Side-chain replacements in a nanobody against a PPC domain protein

A lone histidine, with a leucine and an arginine nearby, marked the modelled site on the target, a PPC domain-containing DNA-binding protein from Bacillales.

Target sequence: MSAKRQSVYNRDQGVMWGTLAKGQDLMQGLLEECKYHGVETGMVTCIGSLEQAYYVYGTKDSDGQPAYSNPVTIQGVMEILQGTGFICRDQEGKLDLHFHGLVIDQDGQIRGGHFLKGKNIILVTLEYSILVGQGIDAVRAYRPELGFQTIQYRRK

Starting nanobody (VHH): QVQLQESGGGLVQAGGSLRLSCAASGRVDYIYAMGWFRQAPGKEREFVAAVRWDGGSTYYADSVKGRFTISRDNAKNTVFLQMNSLKPEDTAVYYCAGGWEISSYYIPKLYNYWGKGTQVTVSS

Structure prediction before any mutation:
């Protein structure tokens, strides 16, 4: 069982459009389409549905500094009300995605946060567009002064 | 949520070998990557090796390339560090670490779970 590739890159306008299929992982699927089209920097917006979501959210540590919660996993029927992400490279040069998602679960509760890779499973479809950062280099790197990984941008 | 337990440390002569193990328990499905760090007295904790769960990619510090091998159990709950051609400079407490979002494998702060460490002493 394989999903046909449903992505098209309009290079003149710098926008990629597409749909991911049931059973694909949201974040890995987006990264695979970016890799296929040679897209290394961009902004993703999407809607769709999930059967599983996997994320952390912001909290404070004992010193009052920002920290992530423990991971949260949800299973069921969820609508993605909004997904937004930034395509970049990590310090090893591999394609990476910084993604936040907002879902409504089967009990009507709105949930979400900073999504983690590998466990965000599409229920029906994920429909997206990617505004490609032509001429822009984006690298996600650890910032010791912040205690988090952030994306740094520069012109190529 | 995840507990890591190292074993296999000890005393060995220079040129010898040791094999370290790290067993993970709890929510091991949250682990994206696991690695080894080491800390000698009076020095900062330094990266040794790491392995990814998704494709088995491995990473090594330059000081150990060719001598150390990181591997994982087929069941994905245990990682090993095979240390060959040991030198006195390898003497340290070795820590197992794991995390759920790591894009720079040599940065200790990015690892969310840590073992208590196991001592490796290499005598001349």
């Amino acid at each position: 069982m394989s999903a046909k590739r449903q992505s098209v890159y309009n290079r003149d306008q710098g926008v990629m459009w597409g749909t991911l299929a049931k059973g694909q992982d949201l974040m890995q699927g987006l990264l695979e389409e970016c890799k296929y089209h040679g897209v290394e920097t961009g902004m993703v917006t999407c809607i769709g549905s999930l059967e599983q979501a996997y994320y952390v959210y912001g909290t404070k540590d004992s010193d009052g500094q920002p920290a992530y919660s423990n991971p949260v996993t949800i299973q069921g029927v969820m609508e993605i009300l909004q997904g937004t992400g930034f395509i970049c490279r990590d310090q090893e040069g591999k394609l990476d995605l910084h993604f936040h998602g907002l879902v409504i679960d089967q009990d009507g509760q709105i949930r979400g946060g900073h999504f983690l890779k590998g466990k965000n499973i599409i229920l029906v479809t994920l429909e997206y567009s990617i505004l490609v950062g032509q001429g822009i280099d984006a690298v996600r790197a650890y910032r010791p002064e912040l205690g988090f990984q952030t994306i740094q941008y520069r012109r190529k | 949520q995840v507990q890591l337990q190292e074993s296999g440390g000890g005393l060995v002569q220079a040129g010898g070998s040791l094999r370290l193990s790290c067993a993970a328990s709890g929510r091991v499905d949250y682990i994206y990557a696991m690695g080894w760090f080491r800390q000698a007295p009076g020095k900062e904790r330094e990266f040794v090796a790491a392995v990814r769960w998704d494709g088995g990619s491995t990473y090594y510090a330059d000081s150990v390339k060719g001598r150390f091998t990181i591997s994982r159990d087929n069941a994905k709950n245990t990682v090993f560090l095979q240390m060959n051609s040991l030198k006195p400079e390898d003497t340290a407490v070795y820590y197992c670490a794991g995390g759920w979002e790591i894009s720079s494998y040599y940065i200790p702060k990015l690892y969310n779970y840590w073992g208590k460490g196991t001592q490796v002493t290499v005598s001349s």

Residues were numbered sequentially along each chain, not by an antibody scheme. Nothing was measured: both the structures and the effect of each replacement came from computational prediction. Each variant was made from, and compared with, the best design up to that point, called the template.

1. W to Y at position 100, in CDR3, was predicted to be tolerated. The tryptophan had rested against target V56, Y68, P71 and L116, and tyrosine reached all of these except Y68. A smaller aromatic ring apparently covered enough of this hydrophobic patch, but it offered no advantage, and W100 stayed.

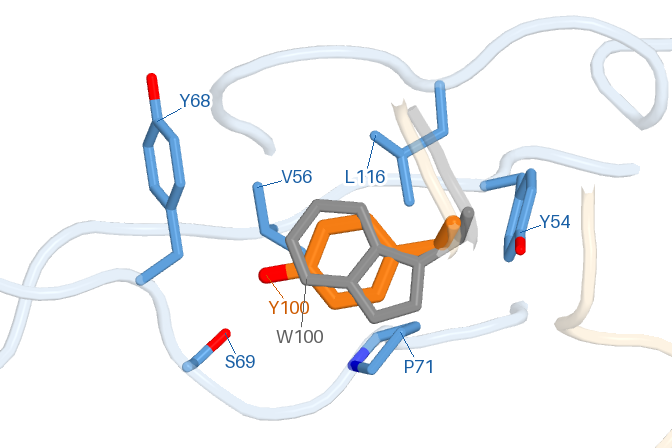
W to Y at position 100, with the old side chain in gray, the new one in orange and target residues, including V56, Y68, P71 and L116, in blue. Throughout, dashed lines are the polar contacts of just the one model drawn; the text counts only contacts that most of the models share.

2. D to E at position 29, in CDR1, weakened predicted binding. Aspartate had formed a salt bridge with target K119, whereas glutamate lay against that lysine and made a backbone hydrogen bond to it. Binder W100 also lost contact with target Y68. Since the charge was unchanged, the extra methylene probably placed the carboxylate less well.

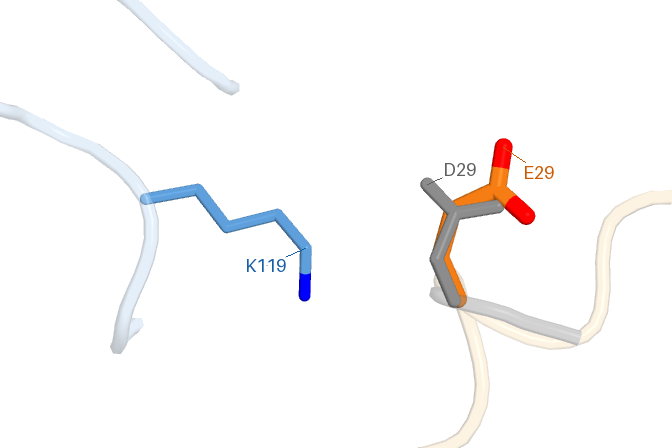
D to E at position 29, beside target K119.

3. Y to I at position 105, in CDR3, strengthened predicted binding. Isoleucine kept the tyrosine's contact with target E92 and added a backbone hydrogen bond to it. Further backbone hydrogen bonds joined binder D54 to target K94 and binder S103 to target Q91. The smaller aliphatic side chain may have let the nanobody settle closer to this target loop. This variant became the template.

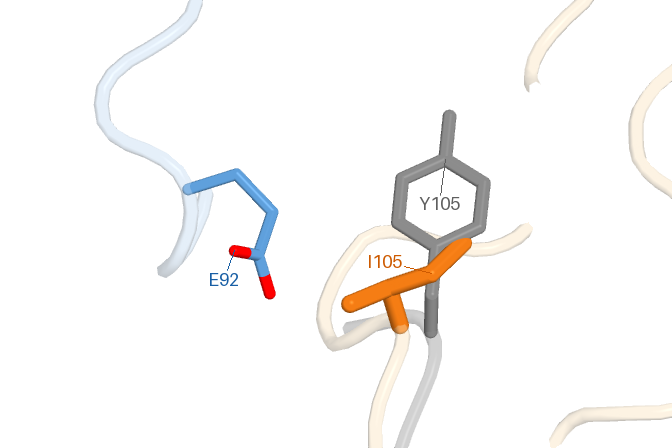
Y to I at position 105, beside target E92.

4. Y to F at position 30, in CDR1, was predicted to be damaging. The ring still lay against target Y54 and P71, but the hydrogen bond to T73 disappeared, along with a backbone hydrogen bond to Y54. Phenylalanine lacks only the hydroxyl, which suggested that this group helped anchor CDR1.

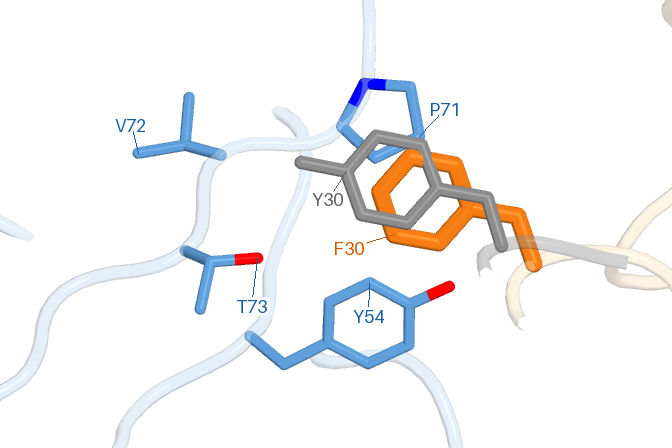
Y to F at position 30, with target Y54, P71, V72 and T73.

5. With E to F at position 101, in CDR3, predicted binding was far weaker. Glutamate had paired with target R140, hydrogen-bonded to H114 and leaned on H114 and L116. The variant could not be placed reliably on the target, so its contacts were unknown. A bulky, uncharged ring was presumably a poor match for a spot offering a positive charge and a hydrogen-bond partner.

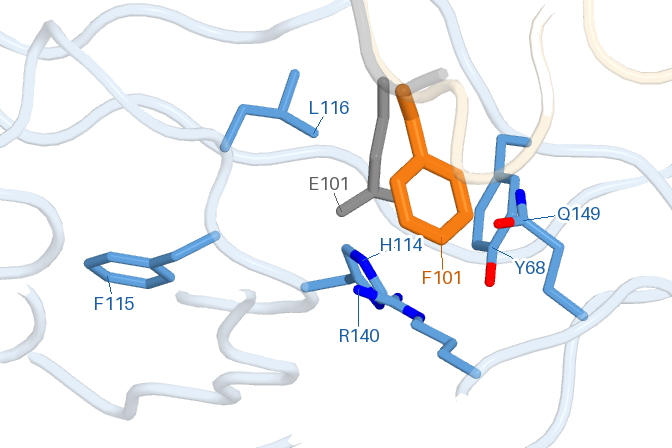
E to F at position 101, with target H114, L116, R140 and Q149.

6. D to W at position 29 and Y to I at position 30, in CDR1, together with I to V at position 107, in CDR3, gave weaker predicted binding. W29 spread over target Y54, T73 and K119 but could not form the salt bridge. I30 still touched target Y54 and P71, without the tyrosine's hydrogen bonds, and V107 stayed on target Y142. Binder S104 gained a hydrogen bond to the Y142 backbone, while binder D54 lost its bond to target K94. The missing polar contacts were a plausible cause, although no replacement was isolated.

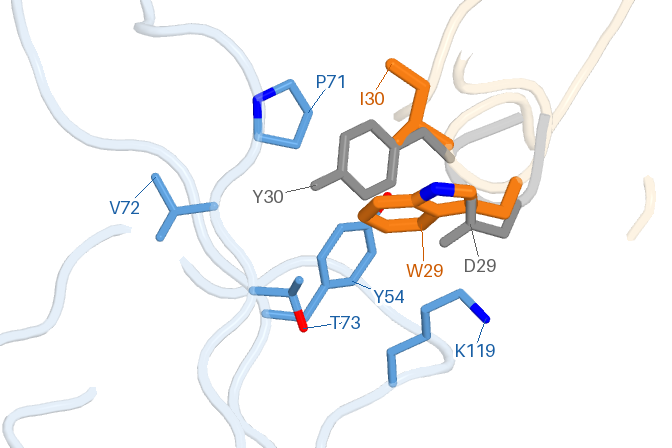
Y to I at position 30 and D to W at position 29, with target Y54, P71, T73 and K119.

7. S to K at position 103, in CDR3, was predicted to be damaging. Serine had touched target R140, hydrogen-bonded to Q149 and paired backbone to backbone with Q91. Lysine gave up those hydrogen bonds and reached a salt bridge with target D96, but also came near the positive K117. Binder R52 switched its salt bridge from target D90 to E92, and binder I105 lost its packing there. The new ion pair apparently did not offset the repulsion and rearrangement.

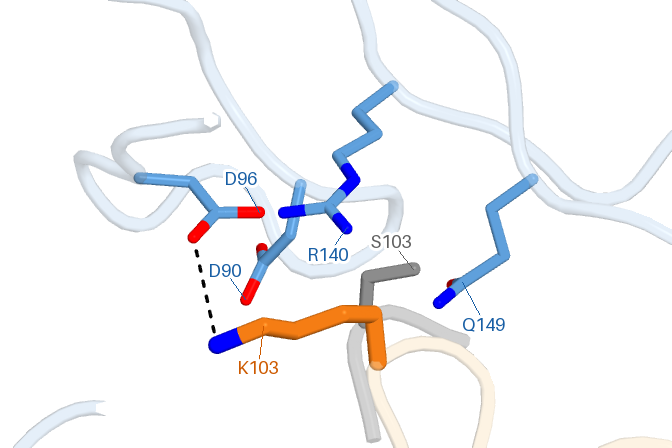
S to K at position 103, with target D90, D96, R140 and Q149.

8. D to Q at position 29, S to L at position 104 and I to L at position 107 together made predicted binding much weaker. In the template, these positions had supplied a salt bridge to target K119, a hydrogen bond to Q91 and packing against Y142, respectively. No dependable arrangement of the complex emerged for the variant. Lost charge in CDR1 or added bulk in CDR3 could have contributed, but the contacts could not settle this.

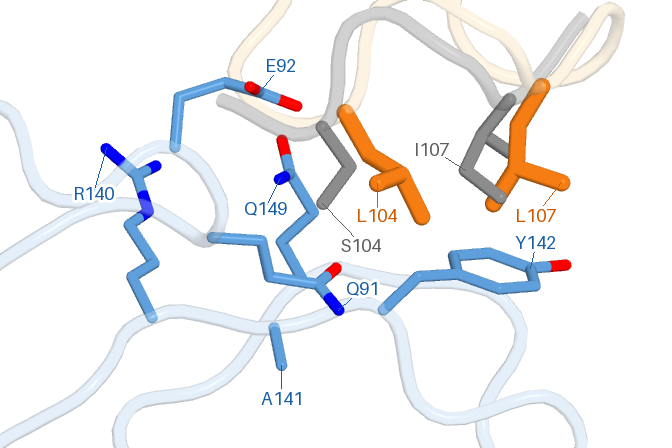
S to L at position 104 and I to L at position 107, with target Q91, E92 and Y142.

9. S to T at position 103 was predicted to be advantageous. Threonine preserved the backbone pairing with target Q91 and the contact with R140. It no longer hydrogen-bonded to Q149, but packed against that residue and D90. The added methyl group may have filled a small space or steadied the loop. T103 was carried forward.

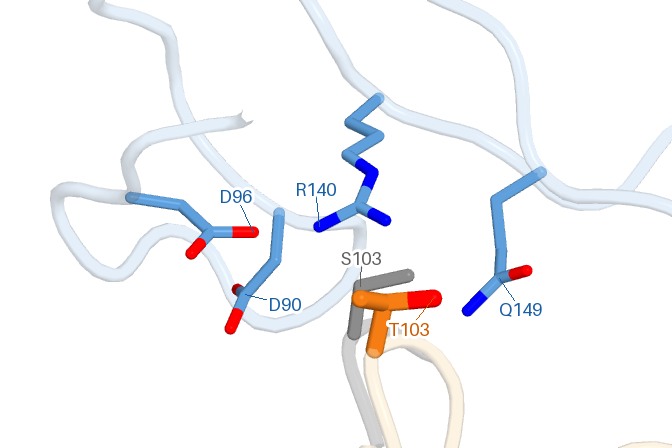
S to T at position 103, with target D90, D96, R140 and Q149.

10. G to D at position 55, in CDR2, combined with S to G at position 104 and I to V at position 107, gave stronger predicted binding. Position 55 had made no consistent contact, and now formed a salt bridge with target K94. G104 lost the serine's hydrogen bond to target Q91 and only grazed that loop, while V107 remained against target Y142. Binder R52 came close to the like charges of target K94 and K117, and binder T103 left target D90. The new salt bridge was a possible explanation, but the three effects could not be separated. All three replacements entered the template.

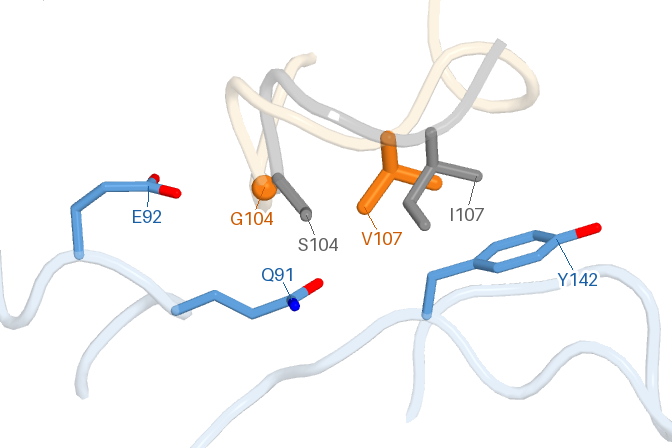
S to G at position 104 and I to V at position 107, with target Q91, E92 and Y142.

11. I to H at position 105 was predicted to be severely damaging. Histidine still touched target E92, with a side-chain hydrogen bond in place of the backbone one. Binder T103 lost its backbone pairing with target Q91, and binder E101 lost its packing on target H114 and its hydrogen bond to Q149. New contacts from binder T103 and Y106 evidently did not compensate. Like the original tyrosine, a ring here seemed to hinder the seating of CDR3.

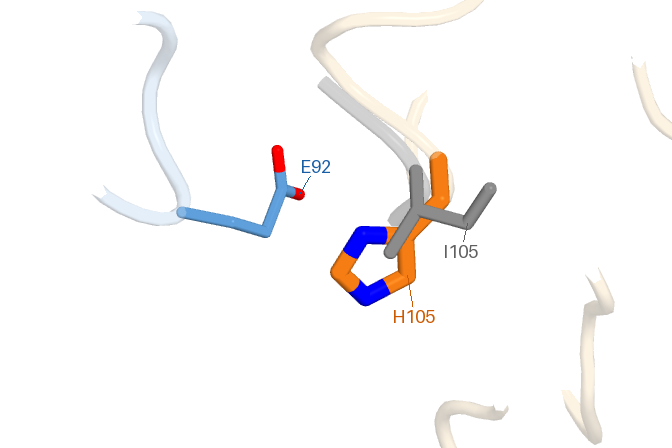
I to H at position 105, beside target E92.

12. T to S at position 103, a return to the starting residue, weakened predicted binding. Serine touched target D90 and hydrogen-bonded to Q149, but this time lacked the Q91 backbone pairing and the R140 contact. In agreement with variant 9, threonine's branched shape appeared to be worth more than serine's bond to Q149.

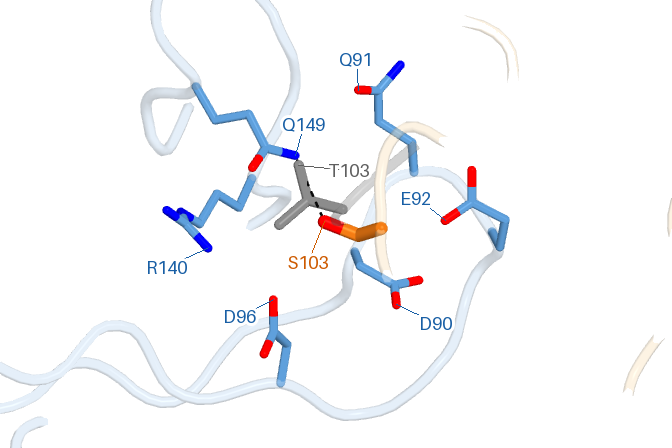
T to S at position 103, with target D90, Q91, R140 and Q149.

13. After E to D at position 101, predicted binding was weaker. Aspartate retained the salt bridge with target R140, the hydrogen bond to H114 and the contact with L116. It no longer packed against H114, and its bond to Q149 now came from the backbone. Binder Y30 gained a hydrogen bond to the backbone of target P71. Charge alone seemed insufficient at position 101, where glutamate's reach probably mattered too.

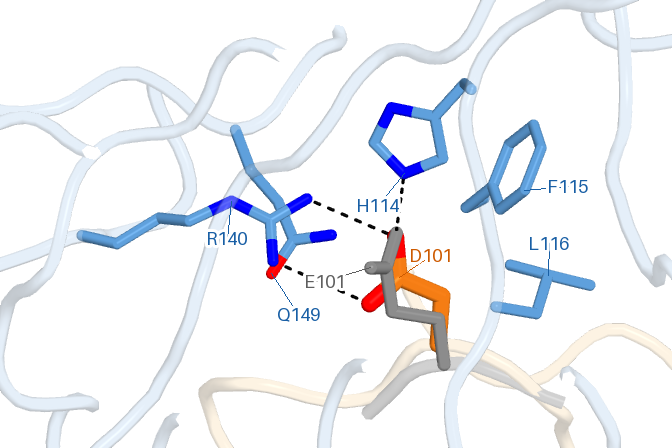
E to D at position 101, with target H114, L116, R140 and Q149.

14. Y to W at position 30, T to S at position 103 and G to S at position 104 were together predicted to be highly damaging. Tryptophan added target N70 to the Y54 and P71 contacts but lost the hydrogen bonds to Y54 and T73. The two serines regained hydrogen bonds to target Q149 and Q91, respectively. Variants 4 and 12 suggested costs at both positions 30 and 103, though each replacement's share remained unknown.

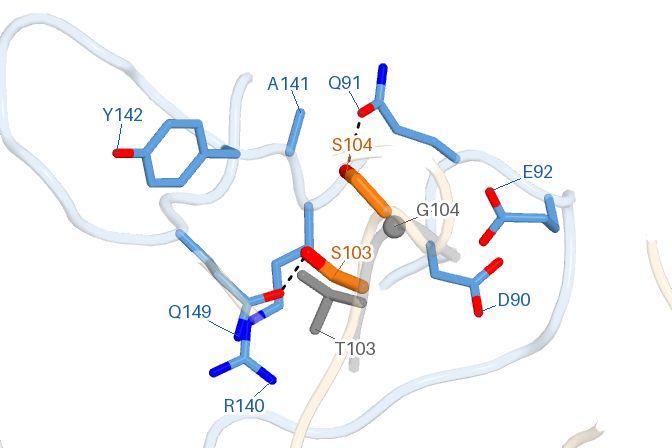
T to S at position 103 and G to S at position 104, with target Q91, E92, R140 and Q149.

15. D to T at position 54, in CDR2, led to weaker predicted binding. In this template the aspartate formed a salt bridge with target K94, whereas threonine made no lasting contact with the target. The neighbouring binder D55 was apparently not enough alone, perhaps because the positive binder R52 also lay near that lysine.

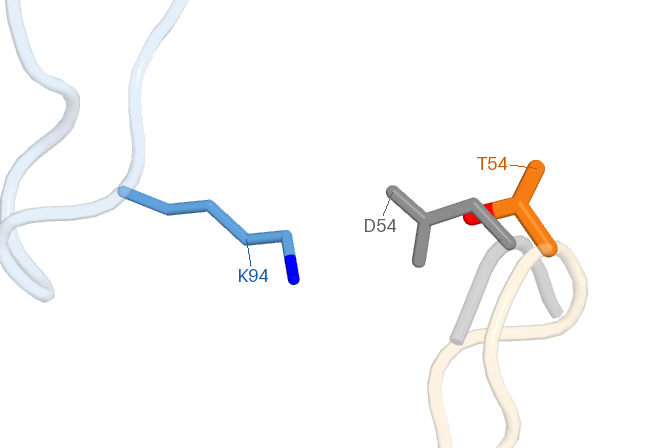
D to T at position 54, beside target K94.

16. I to L at position 105 left predicted binding essentially unchanged. Leucine reproduced both the packing and the backbone hydrogen bond with target E92. Binder T103 and L110 gained contacts with target Q149, while binder Y32 lost its packing on target K117. Either branched aliphatic shape seemed to fit, and the template kept I105.

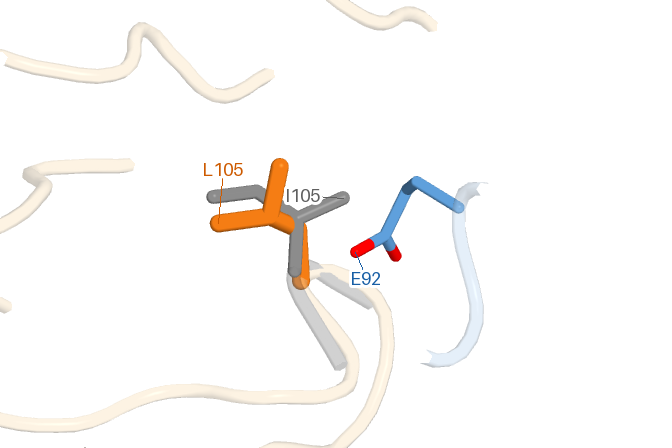
I to L at position 105, beside target E92.

The best design overall was variant 10. It carried G to D at position 55, S to T at position 103, S to G at position 104, Y to I at position 105 and I to V at position 107. Its predicted binding was far stronger than that of the starting nanobody, and its interface was modelled with moderate confidence.

Final sequence: QVQLQESGGGLVQAGGSLRLSCAASGRVDYIYAMGWFRQAPGKEREFVAAVRWDDGSTYYADSVKGRFTISRDNAKNTVFLQMNSLKPEDTAVYYCAGGWEITGIYVPKLYNYWGKGTQVTVSS

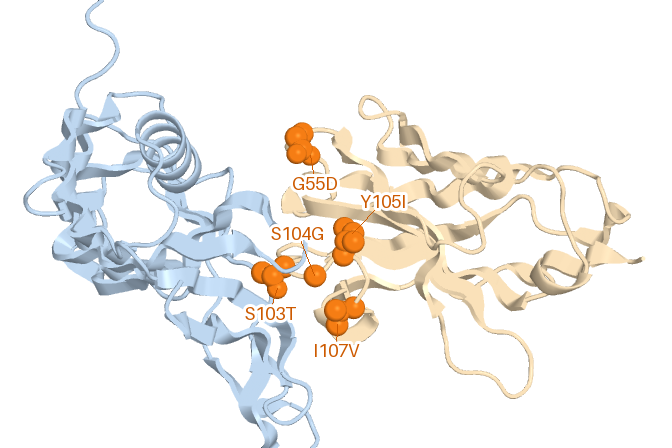
The whole final complex, with the target in pale blue, the binder in pale orange and the side chains that differ from the start as orange spheres.

Against this target, the predictions favored a CDR3 with glutamate at position 101, facing target H114 and R140, threonine at 103, and isoleucine or leucine at 105, against target E92. Either tryptophan or tyrosine served at 100 on the hydrophobic patch. In CDR1 they favored aspartate at 29 for target K119 and tyrosine at 30 for target T73, and in CDR2, aspartate at 54 for target K94. Binder D55, G104 and V107 were supported only as a group. The predictions argued against rings at 101 or 105, lysine at 103, loss of the hydroxyl at 30, and exchanging aspartate and glutamate at 29 or 101, where side-chain length appeared to matter even with the charge preserved.